# Designing a minibinder for a bacterial cytidine deaminase

The binder covers a patch of bacterial cytidine deaminase formed by the enzyme's first helix, neighbouring strands and a short loop. Hydrophobic side chains share this surface with acids and lysines, and the 92-residue binder meets it mainly through helices 2 and 4.

Target sequence: MNTTLSFIKLASEIRVKAYAPYSRHRVGACLVTQDDHIFLGVNVENCSFPLGVCAERVAIYKAVSEGYLKFKKLVLVTGNEEISAPCGGCRQVIREFAPDLEIIVANPKNLYKTFFLKDLLPHAFSPESYLKGQDPSS

Starting binder: NEREEYFRELMSVVSKIITALKNGASDDELEELFDELAIVRFLIEKAGISLRKYSGEIERAVKRAIRLLESGNYSEDFKRYARHTLRRILNQ

Folding the sequences together gives this model.
């Protein structure tokens, strides 16, 4: 069995539950923890757009809320035929927990591209950088 | 019946893991099978199905997989991870 296509299927199935009345852009997420637990998420829009939450953040927050802090794979399904990496804000949220995360993004025809977070956000703000810079006397 | 179908899917993945361990599979090959296992376990949990009826067969297969893992040429870190993953099957 092709497990990538199976993870895409899980993300694709949950995607129909997205709350996206404003953009009509529905995203499904399948997050795999380092110890092989699966969490699903969908985007939840708000009429005040900055209050919306992307599918990958929903999945991450569900996992964190259950005590899972280490992730190895994230699979996203979007409605766009053109495949693109997650947005910068979501990259930063992912970086907090999984700097080397494998990210797979699929379109409606089950074509996909694989990204690695370390390549998408090479100079990210990090907990390590924050803690070292907590008292910058310059 | 749905319970029997999930039991067969679970045992199919466990059999693949046992075969891979017998054949000296790499960490990456086993992790691919652990991904398949994660999917099957997720679907069983989502369905709310108990496989307790099959606990004897499951336990025997898991114990066999763990014995093969322990005798295999894997790092202690990988053995620890894989042992944990395999033991979680017993919670189905």
């Amino acid at each position: 069995m092709n497990t990538t296509l199976s993870f895409i299927k899980l993300a694709s199935e949950i995607r129909v539950k997205a709350y996206a009345p404003y953009s009509r852009h529905r995203v499904g997420a399948c997050l795999v923890t380092q110890d092989d637990h699966i969490f699903l998420g969908v985007n939840v829009e708000n009429c005040s757009f900055p209050l919306g939450v992307c599918a990958e953040r929903v999945a991450i927050y569900k996992a964190v809320s259950e005590g899972y802090l280490k992730f190895k794979k994230l699979v996203l399904v979007t409605g766009n035929e053109e495949i693109s990496a997650p947005c910068g804000g979501c990259r930063q949220v992912i970086r907090e927990f999984a700097p080397d995360l494998e990210i797979i993004v699929a379109n409606p025809k089950n074509l996909y591209k694989t990204f690695f977070l370390k390549d998408l956000l090479p100079h990210a703000f990090s907990p390590e950088s924050y803690l070292k810079g907590q008292d910058p006397s310059s | 019946n749905e319970r029997e179908e999930y039991f067969r899917e679970l045992m199919s993945v466990v059999s693949k893991i046992i075969t891979a361990l017998k054949n000296g599979a790499s960490d990456d090959e086993l992790e691919e099978l652990f991904d398949e296992l994660a999917i099957v376990r997720f679907l069983i949990e989502k369905a709310g199905i108990s496989l307790r009826k099959y606990s004897g067969e499951i336990e025997r297969a898991v114990k066999r997989a763990i014995r093969l893992l322990e005798s295999g040429n894997y790092s202690e870190d990988f053995k620890r991870y894989a042992r944990h993953t395999l033991r979680r099957i017993l919670n189905q």

Nothing here is measured in a lab: structures and binding effects alike are computed predictions. Each mutant is compared with the parent sequence, the best design so far. All swaps are in the binder.

1. What do D35→N and F42→Y do together? Binder D35 lies against target T3 and F7, pairing with K72 and K73 near the like-charged D36. F42 rests on target L10, I38 and L40. Predicted binding is reduced. N35 trades the salt bridges for a hydrogen bond to K72, while Y42 keeps the same neighbours. Lost charge pairing or a hydroxyl on a greasy patch could be responsible.

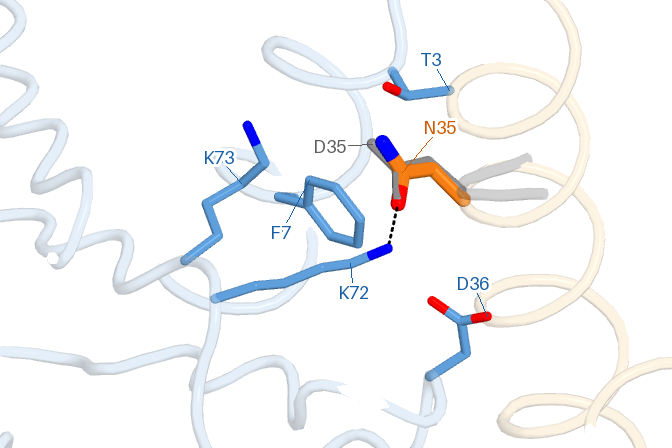
D35→N near target T3, F7, D36, K72 and K73, with the old side chain gray, the new one orange and target residues blue. Throughout, dashed lines are the polar contacts of just the one model drawn; the text follows the consensus of the predictions, so the two can differ.

2. How about E32→F with D35→R? Binder E32 hydrogen-bonds to target T3, and binder D35 pairs with the target's lysines. The modelled interface deteriorates sharply, leaving no reliable placement for the binder. Arginine may be repelled by K72 and K73, and phenylalanine cannot make the bond to T3.

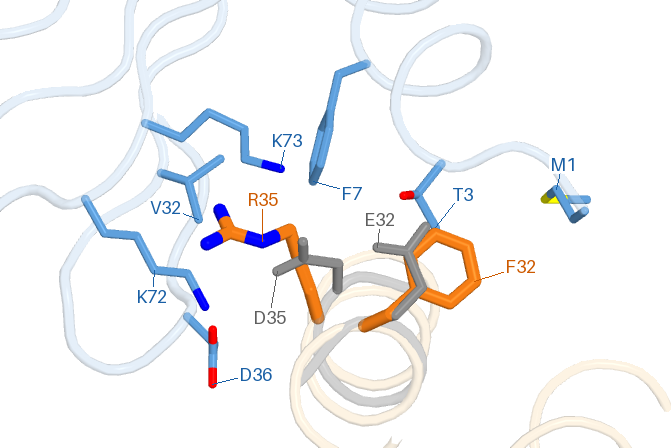
D35→R and E32→F, overlaid on the parent's pose near target T3, F7, K72 and K73.

3. What follows from K16→Q and E32→H? K16, on helix 1, grazes target M1, while E32 bonds to T3. The pair is expected to hurt badly. Q16 has no lasting contact, H32 only brushes T3, and binder T85 loses its hydrogen bond to target D36. The missing bonds may explain the drop, though neither swap is isolated.

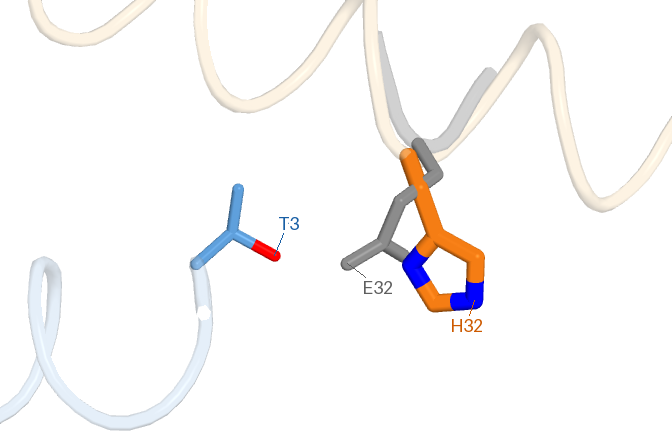
E32→H beside target T3.

4. Does S71→A matter? S71 sits on helix 3, with no consistent target contact. Predicted binding is essentially unchanged. Alanine also stays clear of the target, so the interface probably has little to respond to.

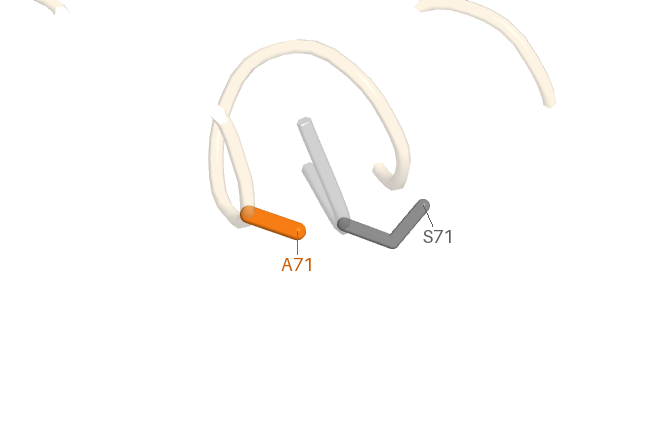
S71→A, with no target residue close enough to draw.

5. What happens with F42→I and R88→N? F42 covers target L10, I38 and L40. R88, on helix 4, lies along target H37 and hydrogen-bonds to it and to the backbone of target D35. Predicted binding is greatly reduced, and the complex has no well-defined arrangement. Both replacements are shorter and may fail to reach their partners.

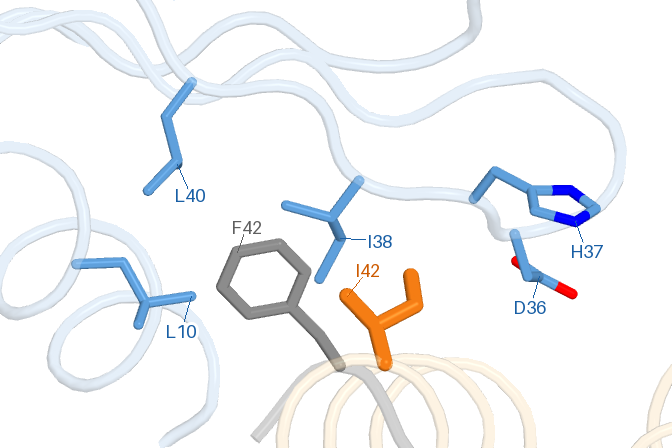
F42→I, superimposed on the parent's pose near target L10, I38 and L40.

6. Do E31→Q and H84→Y shift the balance? E31 has no steady partner, and H84 just reaches target D35. The modelled interface fares about the same, so the parent sequence stays. Q31 brushes target K72 and Y84 settles against target D35, apparently for no net benefit.

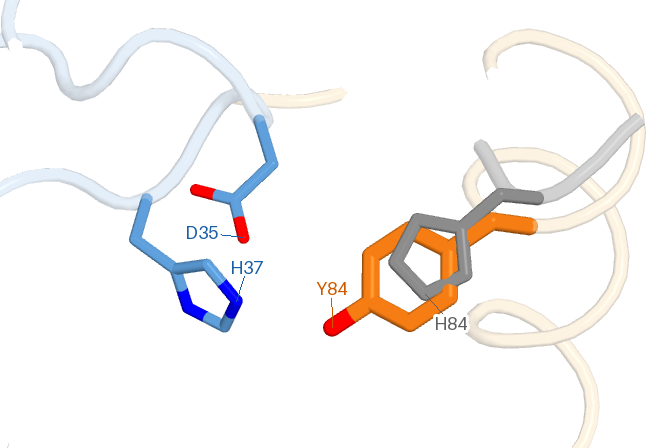
H84→Y near target D35 and H37.

7. What does F42→H do alone? The phenylalanine lies on the target's hydrophobic L10, I38 and L40. This swap is expected to hurt. Histidine reaches the same residues, but its smaller, polar ring is probably a poorer match for them.

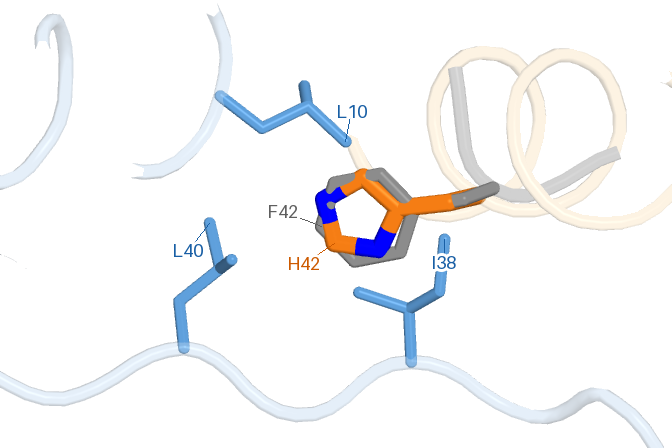
F42→H with target L10, I38 and L40.

8. How do A38→V and I39→V fare? In the middle of helix 2, A38 meets target D36, and I39 rests on T3 and F7. The modelled interface deteriorates markedly. V38 adds contact with target I38, while V39 keeps F7 but exchanges T3 for S6. Extra bulk at one position and less at the next may unsettle the helix's fit.

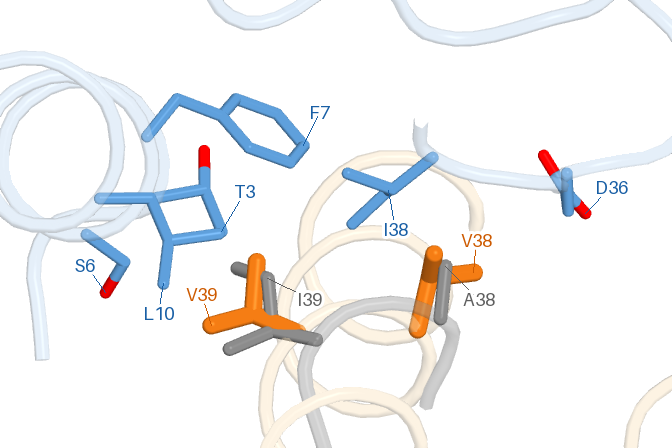
A38→V and I39→V near target T3, S6, F7, D36 and I38.

9. What about F42→L with L43→A? F42 sits on the target's hydrophobic patch, and L43 skims L10 at its edge. Predicted binding falls steeply, and the binder's position becomes uncertain. Shrinking both side chains plausibly leaves too little to cover the patch.

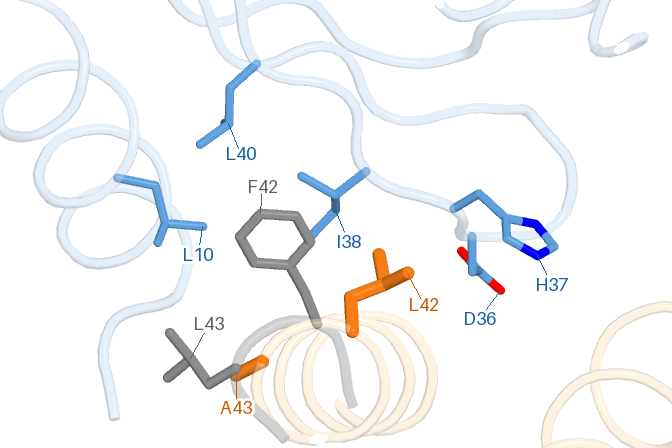
F42→L and L43→A, overlaid on the parent's pose near target L10, I38 and L40.

10. What is the effect of E31→Q by itself? The glutamate, on helix 2, makes no lasting target contact. Predicted binding is improved, and this mutant becomes the parent sequence. Q31 only grazes target K72, which hardly explains the gain. The contacts also leave unclear why the same swap brought no benefit alongside H84→Y.

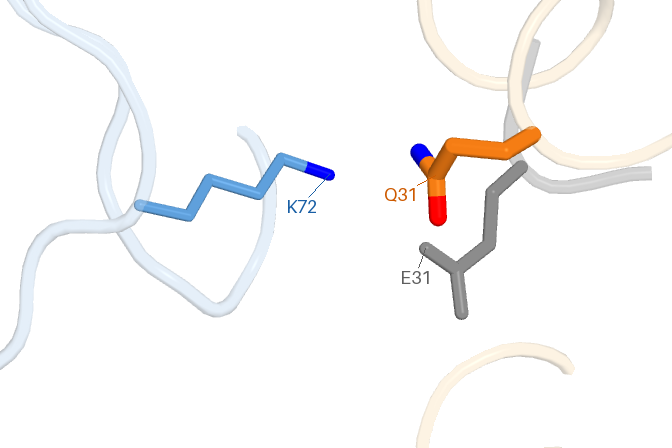
E31→Q beside target K72.

11. How does F42→M compare? The phenylalanine ring still spans target L10, I38 and L40. The swap is expected to hurt severely, and no dependable binding arrangement emerges. Methionine is hydrophobic too, so the patch seems to need the shape of a flat, rigid ring as well.

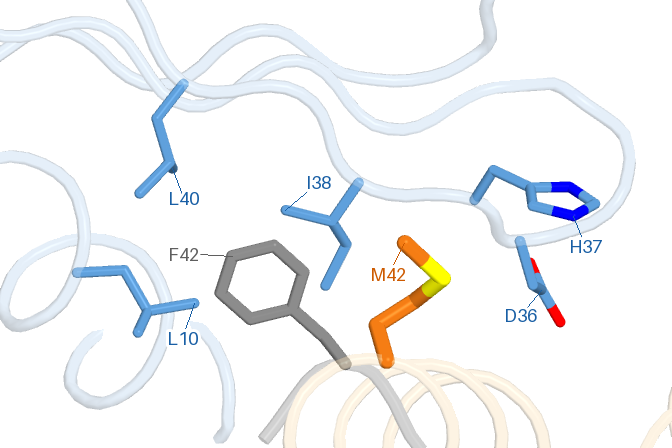
F42→M, superimposed on the parent's pose near target L10, I38 and L40.

12. What comes of H84→Y with R88→H? H84 lightly touches target D35, while R88 bonds to that residue's backbone and to H37. Predicted binding is much reduced. Y84 rests on target D35 and binder T85 presses against D36, but H88 loses steady contact altogether. The missing arginine is the likelier cause, since Y84 was tolerated in mutant 6.

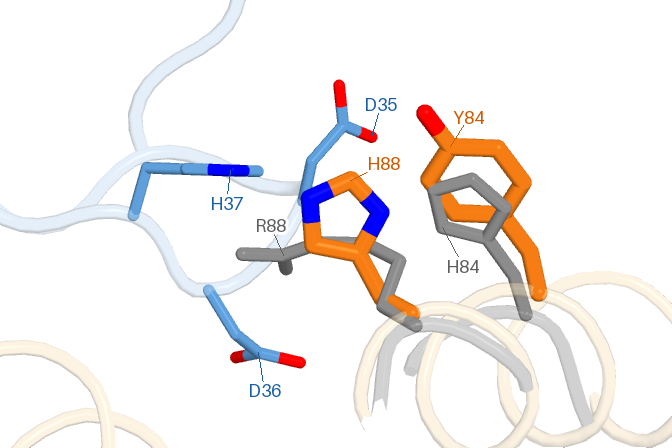
R88→H and H84→Y near target D35, D36 and H37.

13. What do D35→Y and K46→R bring? Binder D35 pairs with target K72 and K73 close to the acidic D36, while K46 has no regular partner. The modelled interface improves, and both swaps carry forward. Y35 spreads across target T3, F7, V32, K72 and K73, and R46 forms a salt bridge with E13. Binder Q31 now bonds to K72 and Y81 meets target D35, though T85 loses its bond to D36. Broader packing, relief of acid-to-acid repulsion and the new salt bridge may all contribute.

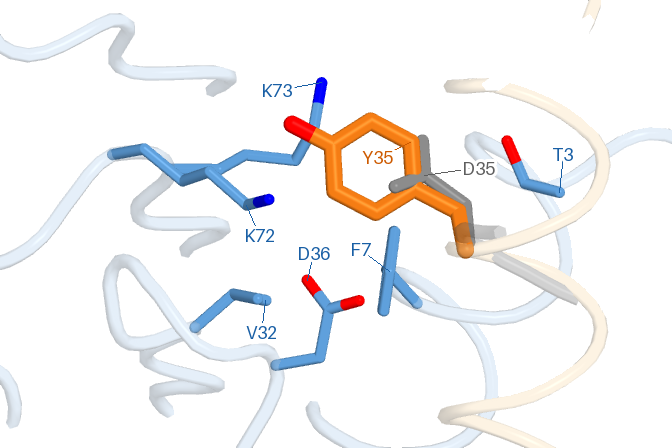
D35→Y among target T3, F7, V32, D36, K72 and K73.

14. Where do R46→H and Y81→W lead? R46 pairs with target E13. Y81 lies against target D35 and D36, hydrogen-bonding to D36 and K72. Predicted binding is sharply reduced, with no trustworthy placement of the binder. Histidine is shorter and mostly uncharged, and tryptophan is bulkier and lacks the hydroxyl, so either could break these links.

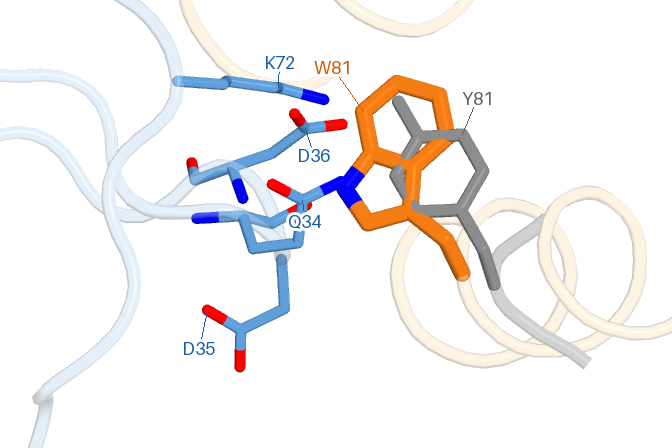
Y81→W, overlaid on the parent's pose near target Q34, D35, D36 and K72.

15. How does H84→Y behave with T85→N? H84 grazes target D35, and T85 brushes target D35 and D36. The pair is expected to help, and joins the parent sequence. Y84 rests on target D35 and hydrogen-bonds to H37, while N85 sits against D36. Binder Y35 loses touch with V32, and Y81 its bond to K72. A closer fit around the target's loop probably outweighs these losses, though neither swap can take sole credit.

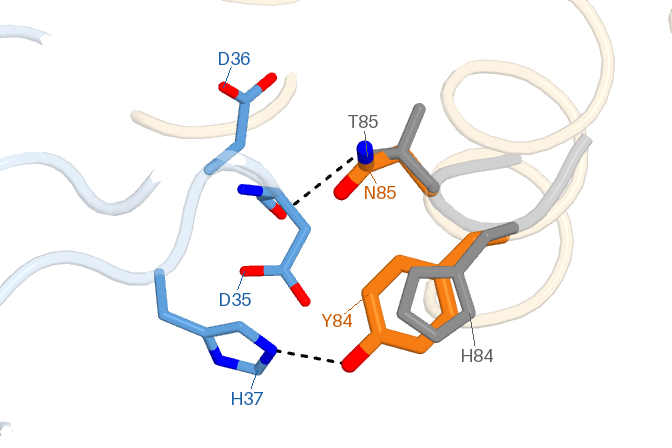
H84→Y and T85→N near target D35, D36 and H37.

16. What about E9→L and I39→S? E9 skims target M1, while I39 nestles against T3, S6 and F7. The modelled interface deteriorates badly, and the binder has no clear resting place. A small, polar serine probably leaves a gap beside F7, though L9 could also play a part.

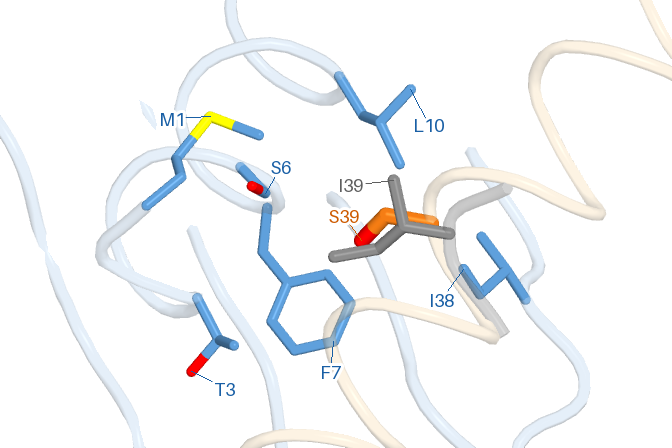
I39→S near target T3, S6 and F7.

17. Does E36→Q make a difference? Binder E36 rests against target M1. Predicted binding is about unchanged, and the swap is not kept. Q36 retains that contact, bonds to M1's backbone and reaches T3, while binder I39 also meets M1. Contacts at a potentially flexible chain end may count for little.

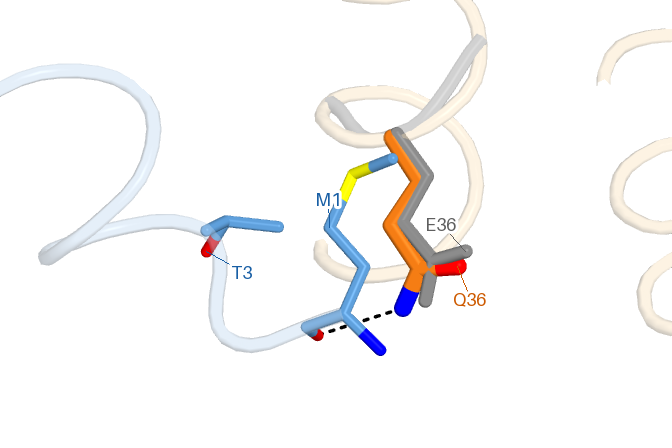
E36→Q beside target M1 and T3.

The best design overall is mutant 15, carrying E31→Q, D35→Y, K46→R, H84→Y and T85→N. Its predicted binding is greatly improved over the start, and its interface is modelled with confidence.

Final binder: NEREEYFRELMSVVSKIITALKNGASDDELQELFYELAIVRFLIERAGISLRKYSGEIERAVKRAIRLLESGNYSEDFKRYARYNLRRILNQ

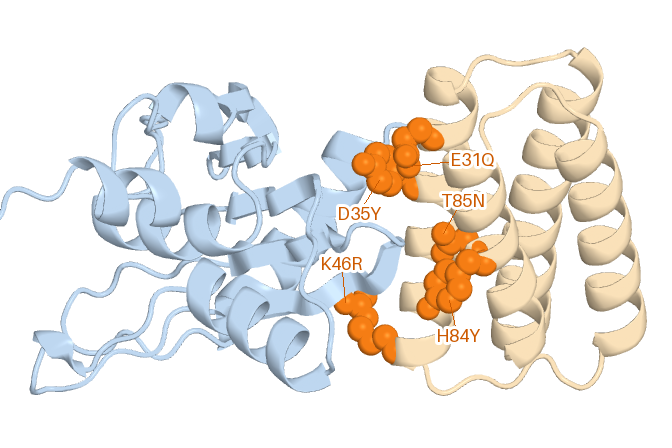
The final complex, with the target pale blue, the binder pale orange and side chains that differ from the start as orange spheres.

The predictions favor a hydrophobic centre on helix 2: binder F42 over target L10, I38 and L40, I39 against F7, and a small A38 beside them. Around it they favor tyrosine at binder position 35, between target F7 and the lysines, a neutral Q31 bonding to K72, E32 bonding to T3, and a long, positive R46 reaching E13. On helix 4, they favor Y81, Y84, N85 and R88, which combine packing and hydrogen bonds along target D35, D36 and H37.

They argue most directly against replacing F42, where histidine and methionine each reduce predicted binding on their own. Shortening I39 or R88, replacing E32, enlarging A38 or Y81, and putting arginine opposite the target's lysines also look risky, though that evidence comes from paired swaps.